# Substitutions in a nanobody against an anti-sigma factor antagonist

The target was an anti-sigma factor antagonist from *Amycolatopsis*. Its site comprised an exposed strand and a neighbouring helix and loop.

Target sequence: MIEGPPARVNFALELTSTGAATVLKAIGEIDASVSGELRDRLAAAIEAGAPVLADLSEVTFCDSTGLTALIHAHRAAVAAGTRFVLVTKQRAVLRPISLLGLAEILEIHPDVEAARTALG

Starting nanobody: QVQLVESGGGLVQAGGSLRLSCVVSGSGFDTGLIGWYRQAPGKQRELVAAIQGRYFRIYVDSVKGRFTISKDNAKKTVYLQMNSLKPEDTADYFCNLLDRGRRIIDVWGQGTQVTVSS

Predicted starting complex, target first:
């Protein structure tokens, strides 16, 4: 009897506080079914006041509702005076951002270490 | 009436693994924030990990990558898989359910001891 590896969850959202920043990691596919929760969790993290790092390095798909959630977080961060940065090398995230002209608005770093350095 | 029953604690050598279980009876499992907290002697109780709904998990930095929180909706059970255990993980581990729905639910289990020997 052959048992395959555990199925990957379709979507997960993990929050870790590191003292210097809050890391919110999204895993899997971002679409309309989850983008509201992503938006709300980002907003709550931004309201807490520490810099917020959205780790999208394991996001495999992001539609327009996901991009809207990221724009919403950016605006919330500006209003709160909180730094908000993205981490990703994934084409699934970078391509939609580029197509909508958002690369000049959203601060994007290739990995968590680059992002932490930029946050100071 | 909401009750939480923890199990799975014990004595384990450093580097070992344990899986804690928290069985929830009553309401609040689907919507509540269900978390594991720990308290070492002389220390305050601190959050270790929590889960809410289908997607949201919280970890403290000291356990990230070593501990995994999950839930089984059919069994109304929250698990904490603890890998690569260290002596500093030694504590009483408590399950908590916090749900702010139509009425506030804030309930603790009685705890399960985890001891990690060097």
């Amino acid at each position: 009897m052959i048992e395959g590896p555990p199925a990957r969850v379709n979507f997960a959202l993990e929050l870790t506080s590191t003292g210097a920043a809050t890391v919110l990691k999204a895993i899997g596919e971002i679409d309309a079914s989850v983008s509201g929760e992503l938006r709300d969790r980002l907003a709550a993290a931004i309201e807490a006041g520490a810099p917020v790092l959205a780790d999208l390095s394991e996001v495999t798909f992001c539609d327009s509702t996901g991009l809207t959630a990221l724009i919403h977080a950016h605006r919330a961060a500006v209003a709160a005076g909180t730094r908000f940065v993205l981490v990703t090398k994934q084409r699934a995230v970078l391509r939609p951002i580029s197509l909508l002209g958002l690369a000049e608005i959203l601060e994007i770093h290739p990995d968590v270490e680059a992002a932490r350095t930029a946050l100071g | 009436q909401v009750q939480l029953v923890e199990s799975g604690g014990g004595l384990v050598q450093a580097g070992g693994s344990l899986r804690l279980s928290c069985v929830v009876s009553g309401s609040g499992f689907d919507t509540g924030l269900i978390g594991w907290y720990r308290q070492a002697p002389g220390k305050q109780r601190e959050l270790v990990a929590a889960i809410q709904g289908r997607y949201f998990r919280i970890y403290v930095d000291s356990v990230k990558g070593r501990f995994t929180i999950s839930k089984d909706n059919a069994k109304k059970t929250v698990y904490l898989q603890m890998n690569s255990l260290k002596p500093e993980d030694t504590a009483d581990y408590f399950c908590n359910l916090l749900d702010r729905g139509r009425r506030i639910i804030d309930v603790w289990g009685q705890g399960t001891q985890v001891t990690v020997s060097s």

Structures and outcomes alike came from computational prediction, not from an assay. Numbering is sequential along each chain rather than by an antibody scheme, and residues are the nanobody's unless assigned to the target.

Initially, Tyr55, Arg57 and Tyr59 in the CDR2 loop formed backbone hydrogen bonds with the target strand at Leu13 and Leu15. In the framework, Asp61 touched target Thr16, and Lys64 formed a salt bridge with target Glu14. Each round altered the parent sequence, meaning the best design so far.

## Round 1: Isoleucine in place of Phe56

Relative to the parent sequence, isoleucine in place of Phe56 made a far poorer predicted binder. Phenylalanine had rested against target Leu13, Leu15 and Arg41, but the variant could not be placed reliably. A branched side chain may have covered that surface less well than a flat ring.

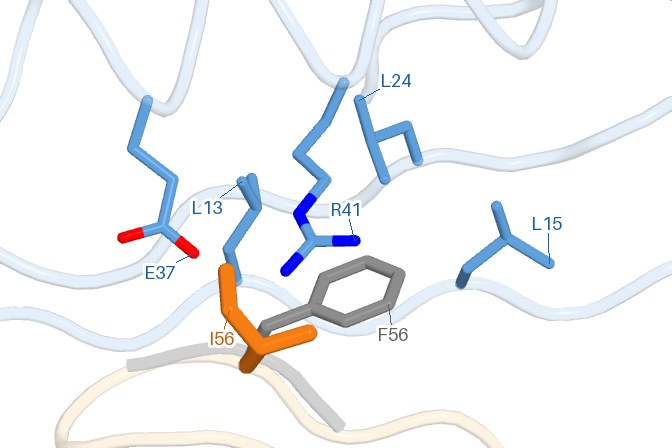
Isoleucine (orange) in place of Phe56 (gray), overlaid on the parent pose, with target Leu13, Leu15 and Arg41 (blue). Throughout, dashed lines are the polar contacts of just the one model drawn; the description keeps to bonds found in a majority of the models.

## Round 2: Leucine in place of Arg57

With leucine in place of Arg57, modelled binding was far inferior. Arg57 had paired with target Leu13 and Leu15 through its backbone, which leucine could also offer, so those contacts did not explain why the pose became uncertain.

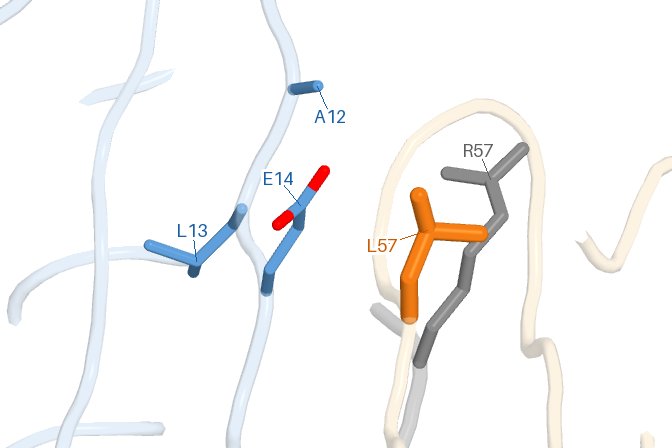
Leucine in place of Arg57, with target Ala12, Leu13 and Glu14.

## Round 3: Tryptophan in place of Ile58

For tryptophan in place of Ile58, predicted affinity declined sharply. Isoleucine had made a hydrophobic contact with target Leu15. No dependable pose emerged, perhaps because the bulky indole crowded the paired strands.

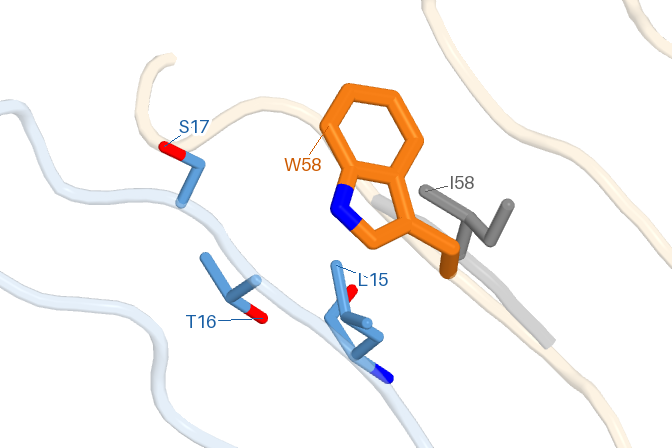
Tryptophan in place of Ile58, overlaid beside target Leu15, Thr16 and Ser17.

## Round 4: Glutamate in place of Phe56, glutamine in place of Tyr59

The computed interaction suffered greatly with glutamate at 56 and glutamine at 59, leaving no trustworthy pose. Charge near the target's leucines or loss of Tyr59's packing against target Glu14 could have been responsible.

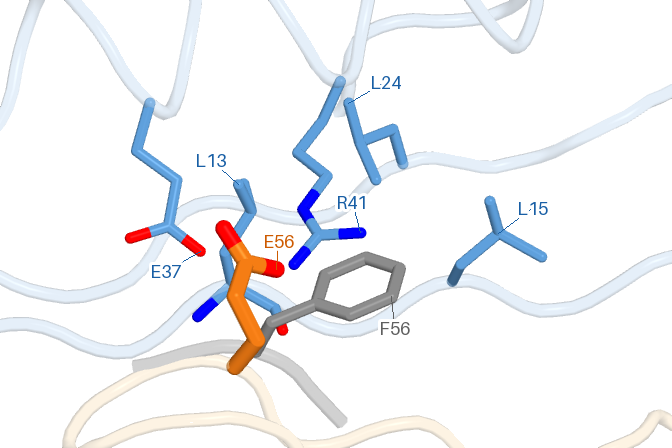
Glutamate in place of Phe56, overlaid beside target Leu13, Leu15 and Arg41.

## Round 5: Leucine in place of Phe56, arginine in place of Tyr59

When leucine went in at 56 and arginine at 59, expected affinity fell steeply. Both aromatic rings had lain against the target strand, and without them the placement was uncertain. Neither substitution could be blamed alone.

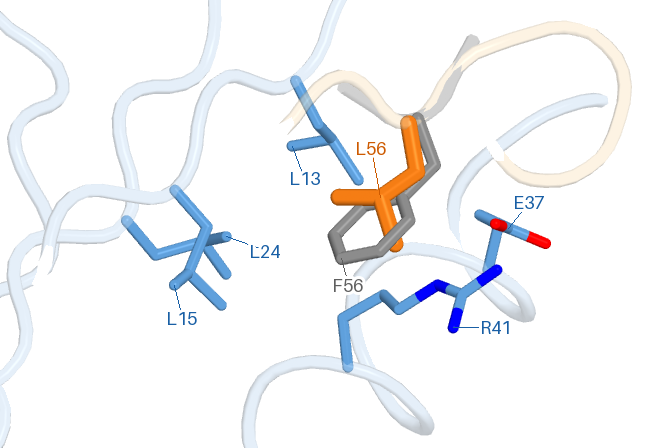
Leucine in place of Phe56, with target Leu13, Leu15 and Arg41.

## Round 6: Leucine in place of Tyr55, asparagine in place of Tyr59

Leucine at 55 with asparagine at 59 brought a large loss in predicted affinity. Tyr55 had nestled against target Phe11, Val34 and Glu37, and Tyr59 against target Glu14. The variant found no convincing pose, possibly because its smaller side chains covered less surface.

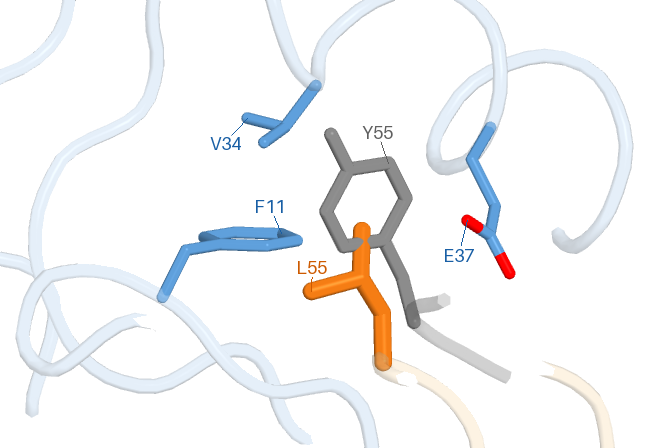
Leucine in place of Tyr55, with target Phe11, Val34 and Glu37.

## Round 7: Phenylalanine in place of Tyr55, arginine in place of Tyr59

Phenylalanine at 55 with arginine at 59 made a poorer predicted binder than the parent sequence. Both positions kept their contacts, and Arg59 added a salt bridge to target Glu14, but Asp61 lost touch with target Thr16. The new charge pair apparently did not repay what the two substitutions cost.

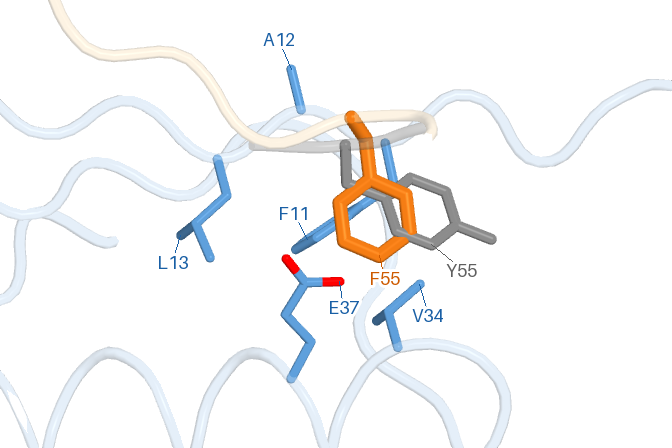
Phenylalanine in place of Tyr55, with target Phe11, Val34 and Glu37.

## Round 8: Tyrosine in place of Phe56

Set against the parent sequence, tyrosine in place of Phe56 gave far inferior modelled binding and no reliable pose. Tyrosine adds only a hydroxyl, which may have been hard to accommodate near target Leu13 and Leu15.

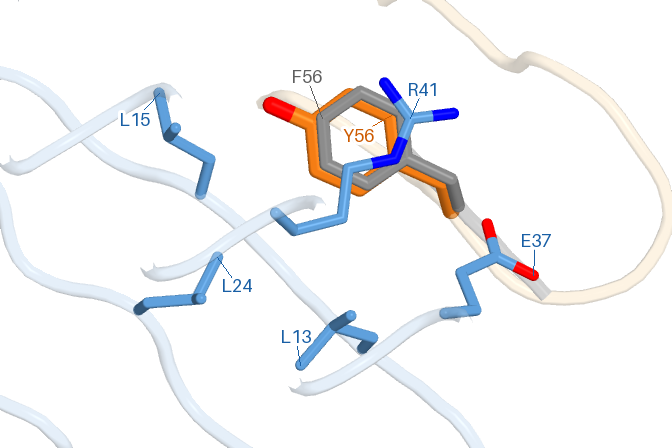
Tyrosine in place of Phe56, with target Leu13, Leu15 and Arg41.

## Round 9: Alanine in place of Gly32

For alanine in place of Gly32, predicted affinity declined greatly. This CDR1 glycine had no persistent target contact to explain why the pose became doubtful. Its loop may have needed backbone angles that glycine adopts more easily.

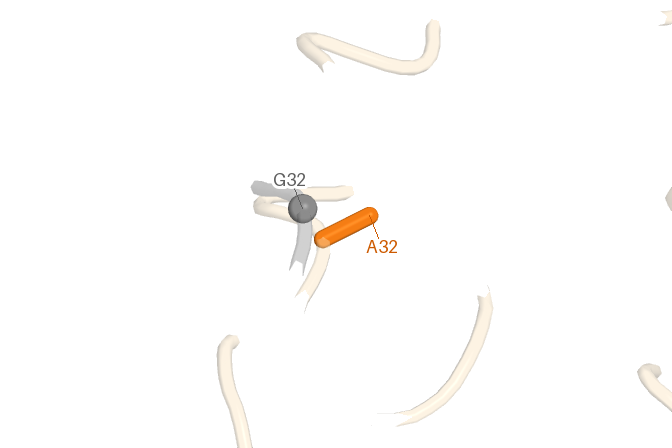
Alanine in place of Gly32, overlaid on the parent pose, with no target residue nearby.

## Round 10: Asparagine in place of Phe56

The modelled interaction suffered badly with asparagine in place of Phe56, and no credible arrangement emerged. A small polar amide was probably a poor partner for the target leucines that the ring had covered.

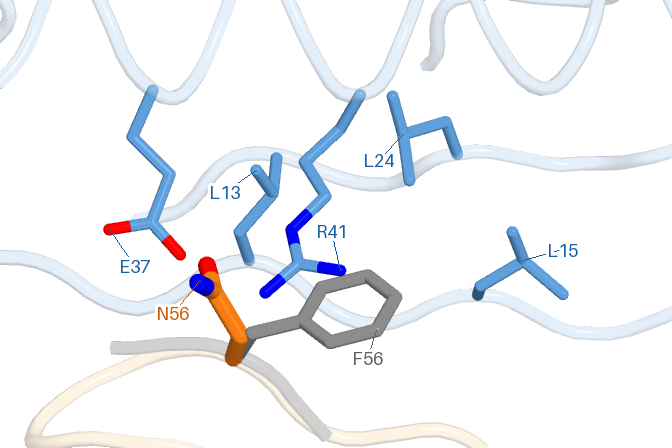
Asparagine in place of Phe56, overlaid beside target Leu13, Leu15 and Arg41.

## Round 11: Arginine in place of Tyr55, leucine in place of Phe56

When arginine went in at 55 and leucine at 56, expected affinity fell sharply. The original rings had together spanned the target's strand and helix, and losing that packing plausibly left the pose unresolved.

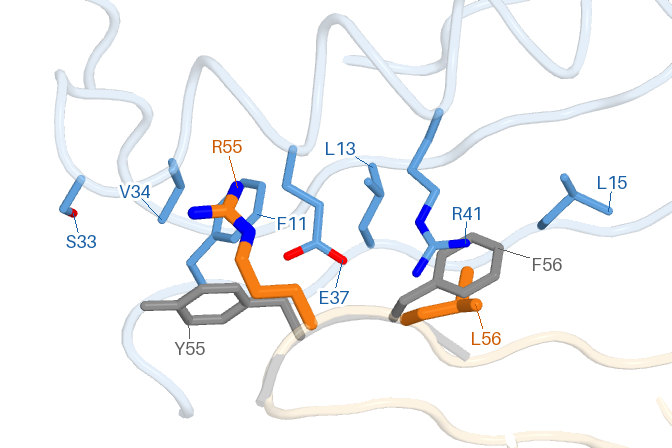
Arginine in place of Tyr55 and leucine in place of Phe56, overlaid beside target Phe11, Leu13 and Arg41.

## Round 12: Tyrosine in place of Phe56, proline in place of Arg57

Tyrosine at 56 with proline at 57 brought a loss in predicted affinity and no dependable pose. Proline lacks the backbone amide hydrogen used in strand pairing, which could have disrupted the bonds to target Leu13 and Leu15. The contacts did not explain why the loss was milder than with tyrosine alone.

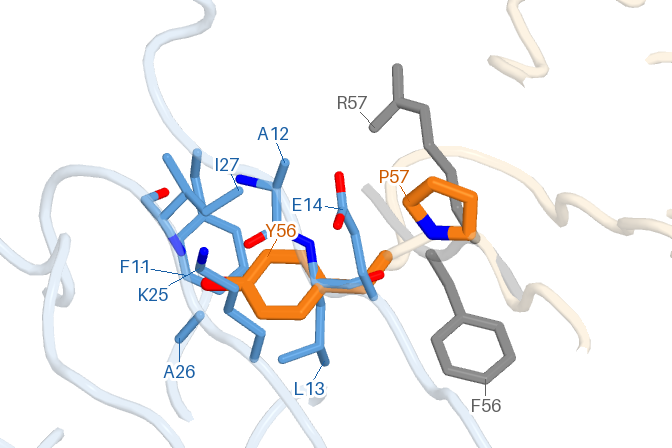
Tyrosine in place of Phe56 and proline in place of Arg57, overlaid beside target Ala12, Leu13 and Glu14.

## Round 13: Glutamate in place of Gln52, proline in place of Arg54

Relative to the parent sequence, still the starting nanobody, glutamate at 52 with proline at 54 made a better predicted binder. The pose shifted, and position 52's hydrogen bond to target Arg41 became a salt bridge, an acid complementing the basic side chain.

Position 54 made no lasting contact before or after, although proline might have stiffened CDR2. Neither substitution was tested alone, and both were carried forward.

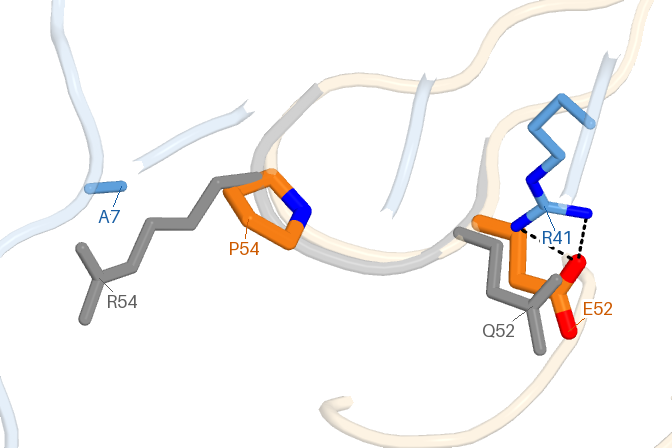
Glutamate in place of Gln52 and proline in place of Arg54, with target Ala7 and Arg41.

## Round 14: Asparagine in place of Leu98

Against the new parent sequence, asparagine in place of Leu98 gave superior modelled binding and was kept. Neither residue at this CDR3 position consistently touched the target, so the contacts did not explain the gain. An indirect effect on loop shape was possible.

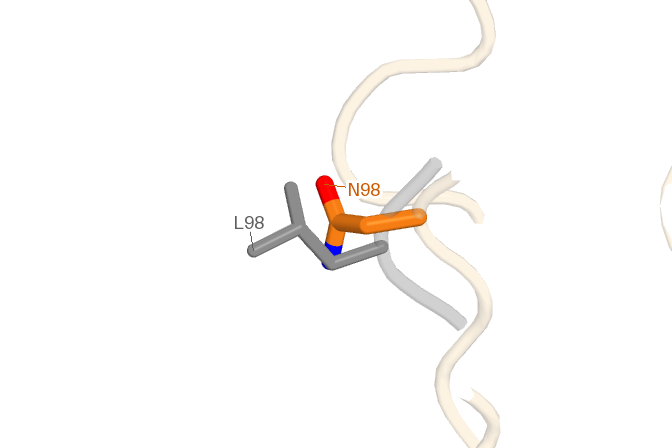
Asparagine in place of Leu98, with no target residue nearby.

## Round 15: Leucine in place of Phe56

For leucine in place of Phe56, predicted affinity declined. In this parent sequence, the ring lay against target Leu15 and Arg41. Leucine kept the arginine contact but reached target Leu13 instead of Leu15, while Asp61 parted from target Thr16. Hydrophobicity alone seemed insufficient.

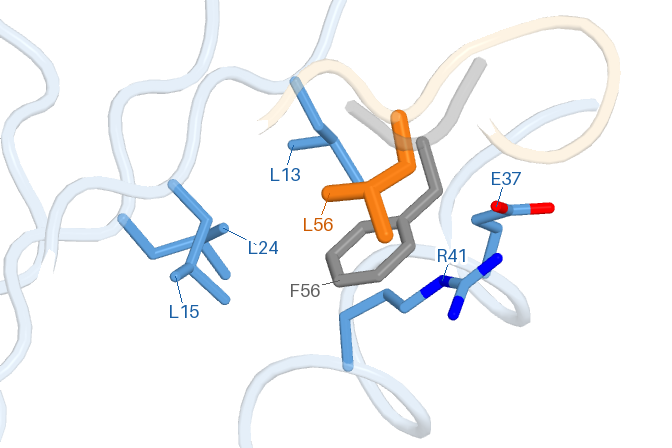
Leucine in place of Phe56, with target Leu13, Leu15 and Arg41.

## Round 16: Glycine in place of Tyr55, leucine in place of Tyr59

The computed interaction suffered severely with glycine at 55 and leucine at 59, and placement became unreliable. Glycine offered no side chain to target Phe11, Val34 and Glu37, and leucine may have fitted target Glu14 less well than tyrosine.

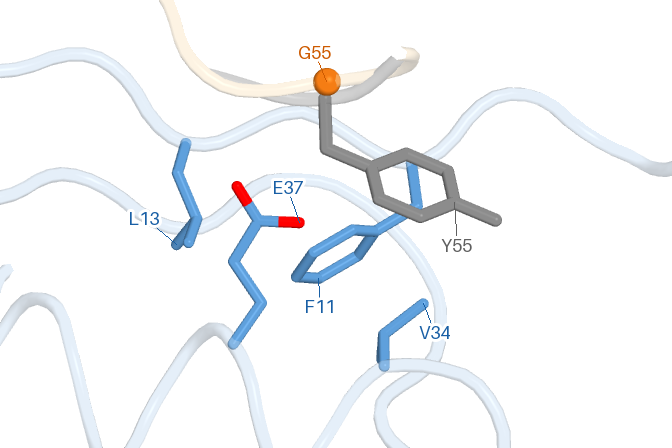
Glycine in place of Tyr55, overlaid beside target Phe11, Val34 and Glu37.

## Round 17: Lysine in place of Glu52, valine in place of Phe56

When lysine went in at 52 and valine at 56, expected affinity fell steeply, with no convincing pose. Lysine probably repelled target Arg41, which glutamate had attracted, while valine offered target Leu15 less surface. Their effects could not be separated.

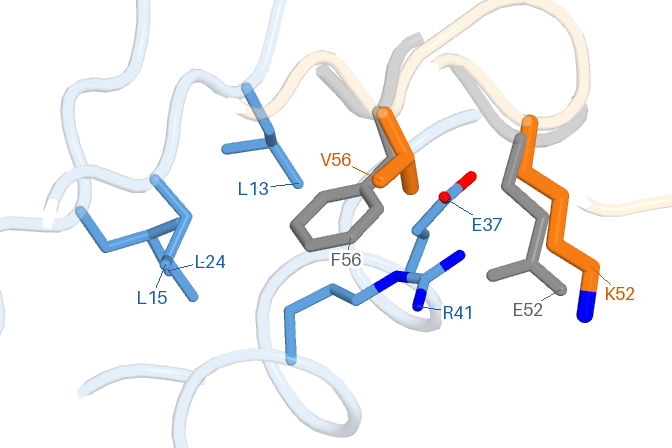
Lysine in place of Glu52 and valine in place of Phe56, overlaid beside target Leu15 and Arg41.

## The resulting design and the target's preferences

The best design came from round 14 and carried Glu52, Pro54 and Asn98. It was predicted to bind far better than the starting nanobody, with moderate confidence in its interface.

Final sequence: QVQLVESGGGLVQAGGSLRLSCVVSGSGFDTGLIGWYRQAPGKQRELVAAIEGPYFRIYVDSVKGRFTISKDNAKKTVYLQMNSLKPEDTADYFCNLNDRGRRIIDVWGQGTQVTVSS

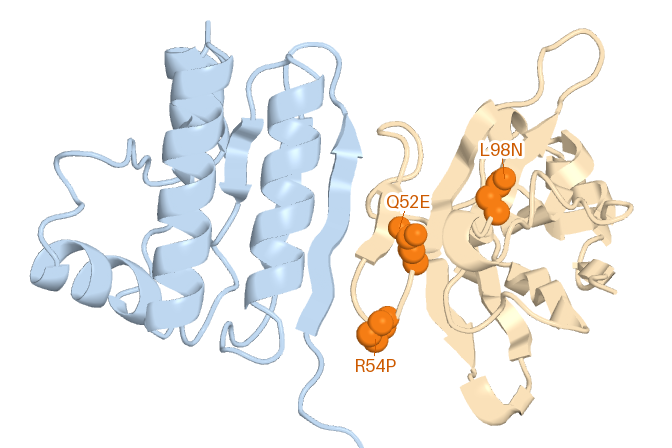
The final complex, with the target pale blue, the nanobody pale orange and the substituted side chains as orange spheres.

The predictions favored a CDR2 whose backbone at 55, 57 and 59 paired with the target strand. Around that pairing they preferred tyrosine at 55 against target Phe11, Val34 and Glu37, phenylalanine at 56 against target Leu15 and Arg41, compact isoleucine at 58 against target Leu15, and Arg57 and Tyr59 beside target Glu14. The tyrosines, however, were only replaced in double substitutions. Asp61 on target Thr16 extended the interface, whereas the initial Lys64 salt bridge was absent from the final model.

The predictions also favored an acid at 52 facing target Arg41, together with proline at 54, and asparagine at 98. They argued against aliphatic or polar replacements at 56, even tyrosine, and against leucine at 57, bulky tryptophan at 58 and alanine in place of Gly32.